Mutating a nanobody against a HicA family toxin

The target, a bacterial HicA family toxin of a type II toxin-antitoxin system: MGKKEKLLESAKNSAKNYKFNDLIKLAEYHGFVFKRQKGSHIMMNHPDKSIFMNFQERNGEAKPFQVKQLLDAIEEHNL

The starting nanobody: EVQLVESGGGLVQPGGSLTLSCAASGFTISDYNLAWYRQAPGKKRELVAGIIVSGIEMYADSVKGRFTISRDNAKNSVYLQMNSLRAEDTAVYYCAAIEAGGSSGRTVDYWGQGTLVTVSS

Co-folded model of the target and the binder:
Amino acid sequence: MGKKEKLLESAKNSAKNYKFNDLIKLAEYHGFVFKRQKGSHIMMNHPDKSIFMNFQERNGEAKPFQVKQLLDAIEEHNL
Amino acid sequence: EVQLVESGGGLVQPGGSLTLSCAASGFTISDYNLAWYRQAPGKKRELVAGIIVSGIEMYADSVKGRFTISRDNAKNSVYLQMNSLRAEDTAVYYCAAIEAGGSSGRTVDYWGQGTLVTVSS
Repeated sequence: MGKKEKLLESAKNSAKNYKFNDLIKLAEYHGFVFKRQKGSHIMMNHPDKSIFMNFQERNGEAKPFQVKQLLDAIEEHNL
Repeated sequence: EVQLVESGGGLVQPGGSLTLSCAASGFTISDYNLAWYRQAPGKKRELVAGIIVSGIEMYADSVKGRFTISRDNAKNSVYLQMNSLRAEDTAVYYCAAIEAGGSSGRTVDYWGQGTLVTVSS
């Protein structure tokens, strides 16, 4: 199982305590492109599906809602 | 009923200015990240500018310094001020709203129908 599949399975099994850097890698593996960082916020866009997202770091971890939001986008758009 | 309605497009000379407006109805934009996209003929739709709930803005490199996104939660509207317009800015401009936080756990993307901006001498 490659890095992409391991990150996806980890996010599906538990969004709680998911590492922020892993969330960003997961988004990049699924076609999201970095647009801006300001403070704890990273803003990304999926250019093919036109999905604008913001991810906010909290003590090195992703917010569980934003992990779920990315997973829902991946599922809904077959990313 | 949810709607985003863009207005303010039109014909303008190079170097001119336009202000685009996007009025939302059927939902309150205060909980949404908002974006402007554009699509030129024969091109893919591209992100032009975004503004998140906290008010932090982002811009495509091609429009930085010329375009300004803003939101007015009291008027339930988002705006794009476009200055120093160029021929390559010619496109249909679309407003989009993406739920920033949700009790439902589902993301709903709302799109307007678009407003045409033509930059021509």

The site spans target strands bearing His41, Met43 and Phe52, a loop bearing Asp48, and helical residues including Gln69, Asp72 and Glu76. The nanobody's CDR1, CDR2 and framework cover the strands, while CDR3 reaches the helical surface. Numbering is sequential along each chain, and mutations are always in the nanobody. All structures and binding effects here are computed, not measured.

1. Problem: Is the Glu99Thr, Arg106Asn variant predicted to bind worse than the start? Solution: Yes, far worse. Originally, Glu99's backbone hydrogen-bonds to target Gln69, and Arg106 forms a salt bridge with target Glu76. The variant has no reliable pose. Losing the charge pair may matter, but the mutations' effects cannot be separated here.

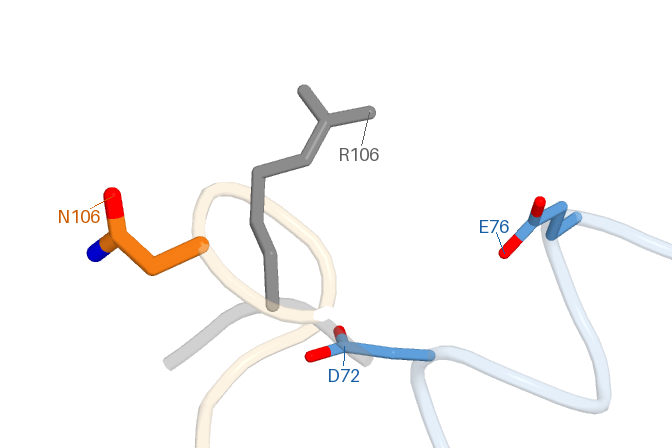
Arg106Asn near target Asp72 and Glu76, with the old side chain gray, the new one orange and target residues blue. Each close-up shows one of several predicted models, with close polar atoms joined by dashes; the text follows the consensus of the predictions, so the two can differ.

2. Problem: Would switching to Met58Phe improve predicted binding? Solution: No, a setback. In CDR2, Met58 lies against target Lys35, Arg36, Met43 and Phe52. The variant cannot be placed with confidence, perhaps because a rigid ring fits poorly where flexible methionine can bend.

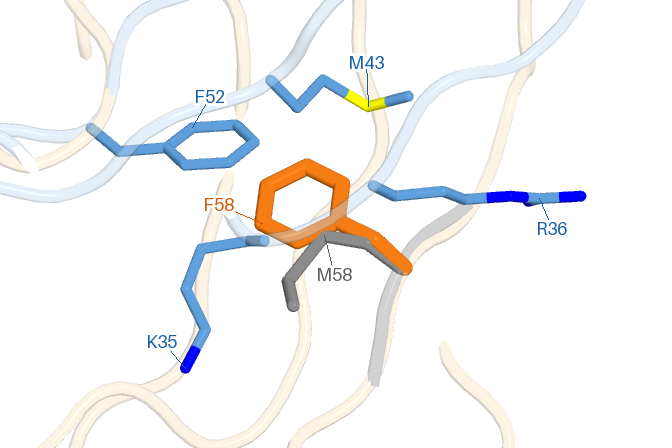
Met58Phe, overlaid on the earlier pose, with target Lys35, Arg36, Met43 and Phe52.

3. Problem: Up, down or flat: where does Arg106Ile send predicted binding? Solution: Sharply down. Isoleucine cannot replace this CDR3 arginine's salt bridge to target Glu76, and the pose becomes uncertain. The position probably needs length or positive charge.

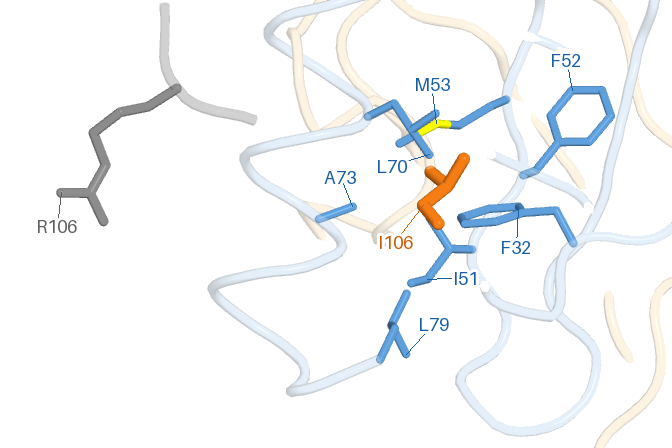
Arg106Ile, overlaid on the earlier pose, near target Ile51, Phe52 and Met53.

4. Problem: Is Gly102Asp expected to weaken binding? Solution: Yes, greatly. Gly102 in CDR3 only grazes target Phe65, and the variant finds no dependable placement. So faint a contact explains little; the loop may need glycine's flexibility.

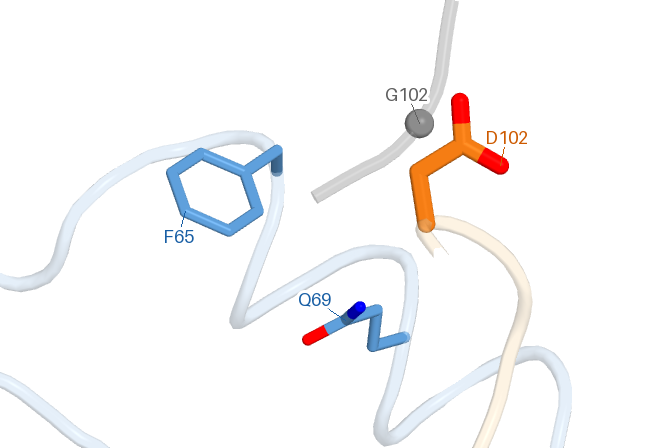
Gly102Asp near target Phe65 and Gln69.

5. Problem: Would adopting Asn33Asp with Asp109Gln improve modelled binding? Solution: Yes, an improvement, and both carry forward. CDR1 position 33 rests on target Phe52 before and after, while CDR3 position 109 has no stable contact either way. The pose shifts, adding hydrogen bonds from Tyr37 and Arg106 to the target backbone at Ser50 and Phe52 respectively, and from Ala100's backbone to target Gln69. Neither mutation can be credited alone.

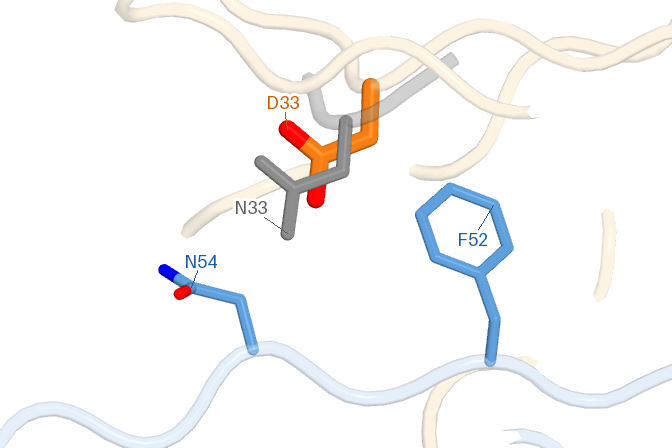
Asn33Asp beside target Phe52 and Asn54.

6. Problem: Does Gly105Phe leave predicted binding up, down or flat? Solution: Far down. Gly105 in CDR3 skims target Ile51 and several helical residues, including Asp72 and Ala73. No convincing pose emerges with phenylalanine, suggesting too little room for a ring.

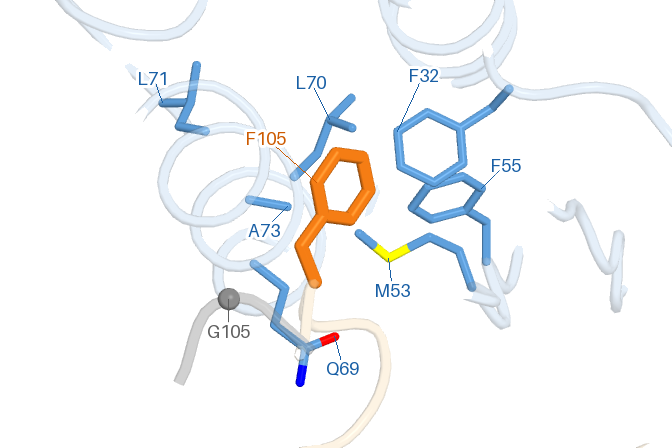
Gly105Phe, overlaid on the earlier pose, near target Met53, Gln69 and Ala73.

7. Problem: Is Arg106Asn alone predicted to bind worse than the best design so far? Solution: Yes, much worse. Arg106 now hydrogen-bonds to target Phe52's backbone and leans on target Met53 and Gln69. Asparagine leaves the pose unresolved; although polar, it probably lacks the reach.

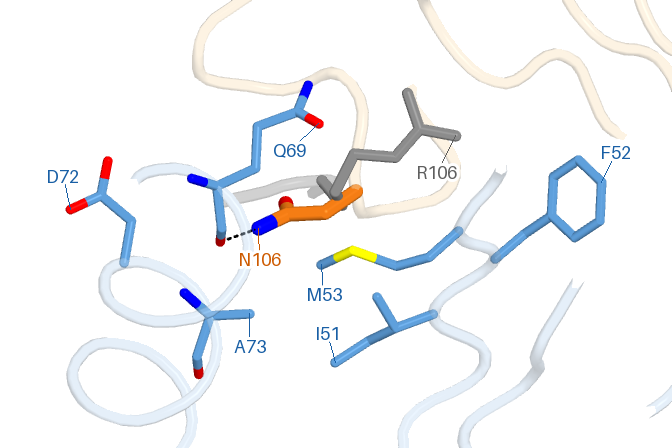
Arg106Asn near target Phe52, Met53 and Gln69.

8. Problem: Would Gly50Tyr with Ile56Tyr improve computed binding? Solution: No, a large setback. In CDR2, Gly50 brushes target Phe52, and Ile56 nestles against target Arg36, Lys38, His41 and Met43. The variant has no trustworthy pose, and either ring could be crowding the strands.

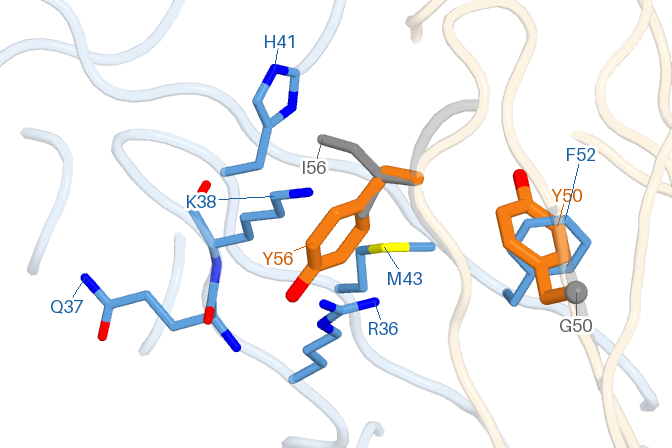
Ile56Tyr and Gly50Tyr, overlaid on the earlier pose, near target Lys38, His41, Met43 and Phe52.

9. Problem: Up, down or flat: how does Ile98Tyr affect predicted binding? Solution: Up, and it is kept. In CDR3, isoleucine hardly reaches target Phe52, whereas the longer tyrosine presses against target Ile51, plausibly burying more hydrophobic surface. The pose shifts: framework Tyr37 gains hydrogen bonds to target Asn45 and Phe52's backbone, and framework Arg45 to target Ser50. Nanobody Ala100 and Arg106 lose their hydrogen bonds, and Arg106 leaves target Met53.

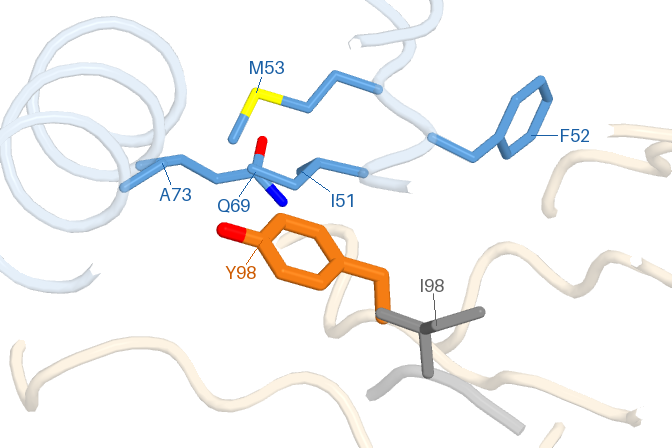
Ile98Tyr near target Ile51, Phe52 and Met53.

10. Problem: Is the Ile56Ser variant expected to bind worse? Solution: Yes, far worse. Isoleucine covers target Lys38, His41 and Met43, but serine retains only Lys38. A small polar side chain apparently cannot fill this patch.

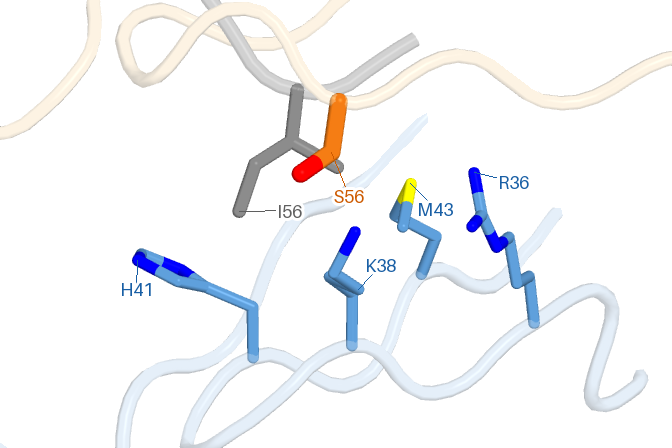
Ile56Ser beside target Lys38, His41 and Met43.

11. Problem: Would taking Thr107Val improve predicted binding? Solution: No, a major setback. Thr107 in CDR3 hydrogen-bonds through its backbone to target Asp72, and the variant's placement is uncertain. Valine offers the same backbone, so this contact does not explain the drop.

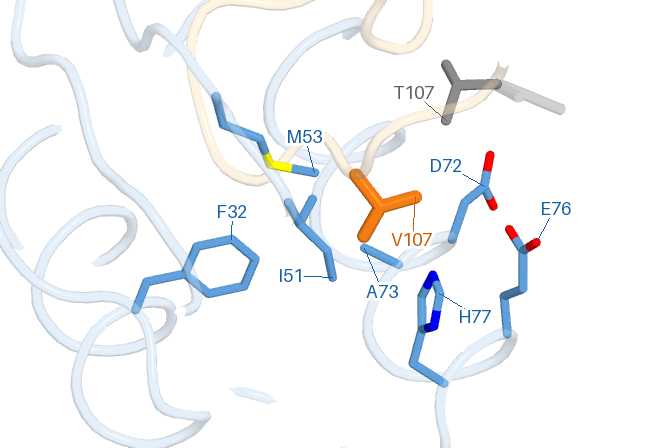
Thr107Val, overlaid on the earlier pose, near target Asp72, Ala73 and Glu76.

12. Problem: With Gly101Arg and Thr107Val together, is modelled binding up, down or flat? Solution: Up, and both are retained. Val107 keeps the backbone bond to target Asp72 and adds packing against target Gln69, while Arg106 regains its salt bridge to target Glu76. Since valine alone fares badly, Arg101 makes the difference in this pairing. Its contacts do not show why: like glycine, it merely grazes target Phe65.

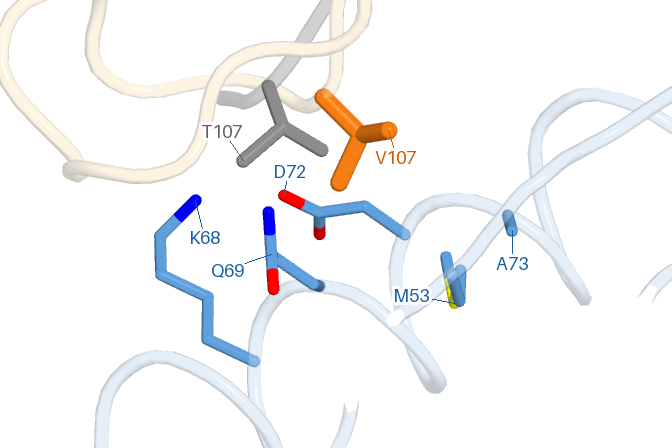
Thr107Val near target Lys68, Gln69 and Asp72.

13. Problem: Is Gly50Phe with Gly102Asn predicted to weaken binding? Solution: Yes, severely. The glycines lightly touch target Phe52 and Phe65 respectively, and the variant yields no credible pose. Crowding or altered backbone geometry at either position could be responsible.

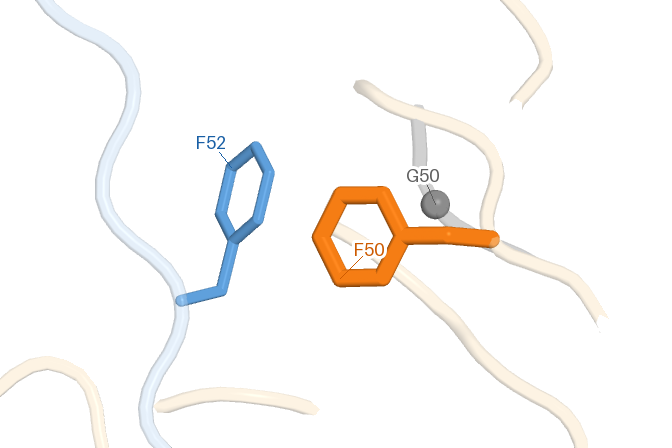
Gly50Phe beside target Phe52.

14. Problem: Would swapping in Glu99Asp improve computed binding? Solution: No, a large setback. The charge is unchanged, yet the backbone bond to target Gln69 disappears. Ala35 loses its packing with target Phe52 and Tyr98 with target Ile51, although Ile56 gains target Arg36. Aspartate may favor a different CDR3 shape.

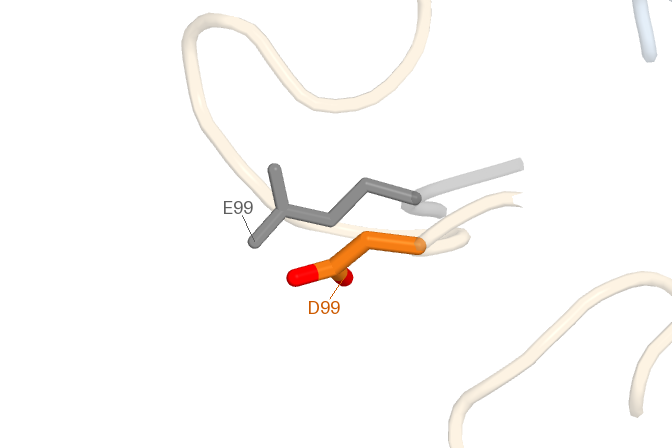
Glu99Asp, with no target residue close enough to draw.

15. Problem: Up, down or flat: what do Tyr98Phe and Arg106Asp do to predicted binding? Solution: Steeply down. Beforehand, Tyr98 meets target Ile51 and Arg106 pairs with target Glu76; afterwards, no pose is reliable. Repulsion between acids seems likely, though the missing tyrosine hydroxyl may contribute.

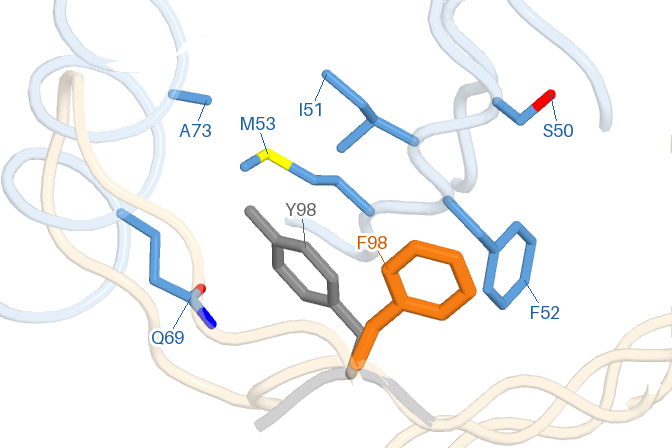
Tyr98Phe, overlaid on the earlier pose, near target Ile51, Met53 and Gln69.

16. Problem: Is the Glu99Pro variant expected to bind worse? Solution: No, better, and it becomes the best design so far. The backbone bond to target Gln69 survives. Arg45 gains packing with target Ser50 and Tyr98 with target Gln69, and Arg106 forms a salt bridge with target Glu75. Proline may hold CDR3 in a suitable shape.

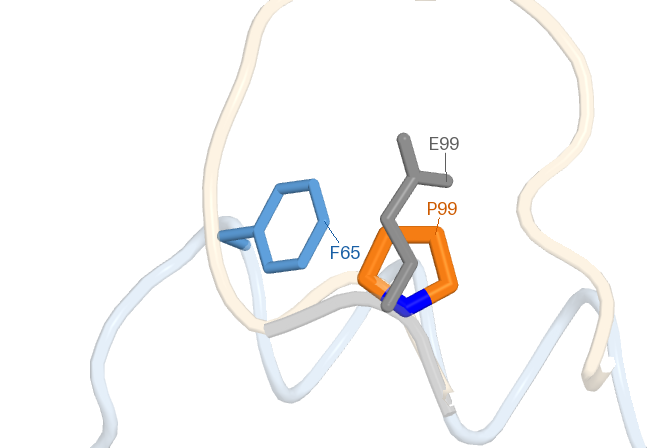
Glu99Pro near target Phe65.

17. Problem: Would Ile52Ala improve modelled binding? Solution: No, a severe setback. Ile52 in CDR2 contacts target His41, Met43, Phe52 and Asn54. Alanine reaches only Asn54, probably leaving a hydrophobic gap, and framework Arg45 loses its packing against target Ser50.

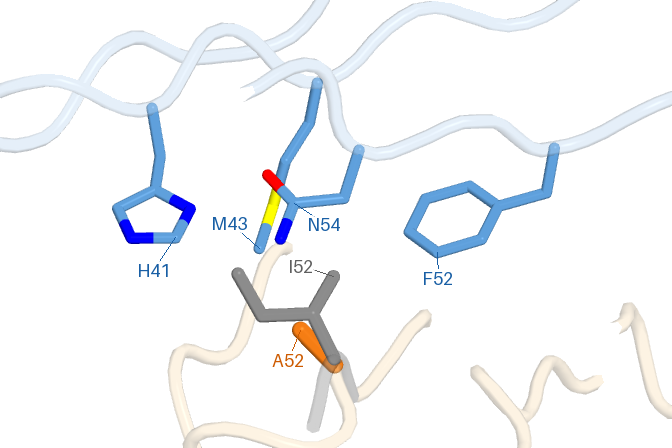
Ile52Ala among target His41, Met43, Phe52 and Asn54.

18. Problem: With Tyr98Thr and Val108Ile, is predicted binding up, down or flat? Solution: About flat, so neither is kept. Position 98 trades packing against target Ile51, Met53 and Gln69 for a hydrogen bond to target Phe52's backbone. In CDR3, Ile108 settles against target Glu76, which valine scarcely reaches. Gains and losses may cancel.

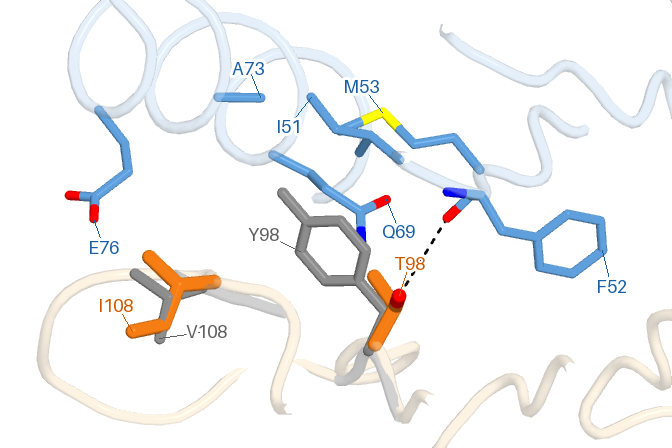
Tyr98Thr and Val108Ile near target Ile51, Phe52 and Glu76.

19. Problem: Is Ala35Phe with Ser54Lys predicted to bind worse? Solution: Yes, far worse. CDR1 position 35 still rests on target Phe52, and CDR2 position 54 still only brushes target His41. Tyr98 gains packing with target Phe52, but Asp33 loses it, and Tyr37 loses its bonds to the target backbone at Ile51 and Phe52. The added ring may displace its neighbors, though lysine's role remains open.

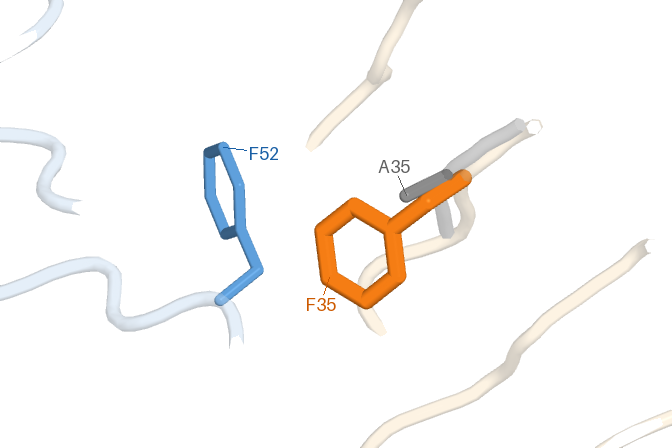
Ala35Phe beside target Phe52.

The overall best design is variant 16, predicted to bind far better than the start, with a confidently modelled interface. It carries Asn33Asp, Ile98Tyr, Glu99Pro, Gly101Arg, Thr107Val and Asp109Gln.

Its sequence: EVQLVESGGGLVQPGGSLTLSCAASGFTISDYDLAWYRQAPGKKRELVAGIIVSGIEMYADSVKGRFTISRDNAKNSVYLQMNSLRAEDTAVYYCAAYPARGSSGRVVQYWGQGTLVTVSS

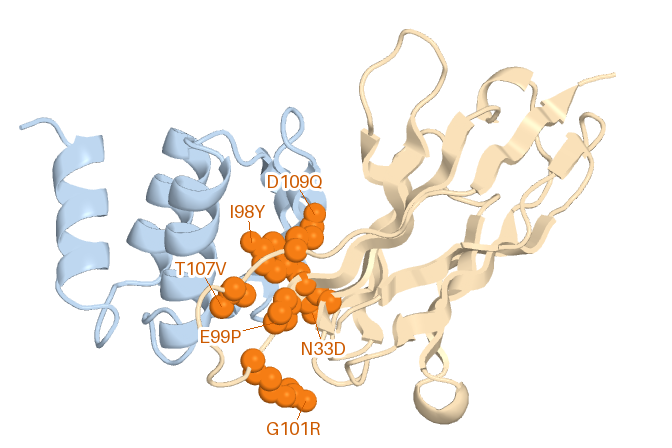
The final complex, with the target pale blue, the nanobody pale orange and side chains that differ from the start as orange spheres.

On the target's strands, the predictions favor medium-sized hydrophobic side chains, nanobody Ile52, Ile56 and Met58, around target Met43, with small Ala35 and Gly50 beside target Phe52. Polar groups complete this surface: Tyr37 and Gln109 hydrogen-bond to the target backbone, Arg45 bonds to target Ser50, and Lys44 pairs with target Asp48.

Toward the helical surface, they favor a long, positive Arg106 near the target's acids, Pro99 with its backbone bond, and Val107 accompanied by Arg101. Tyrosine suits position 98, although threonine paired with Ile108 does about as well. They argue against shrinking nanobody positions 52 or 56, placing phenylalanine at 58 or aspartate at 99, and replacing Arg106, Gly102 or Gly105. Rings at 35 and 50 also look unfavorable, though that evidence comes only from paired mutations.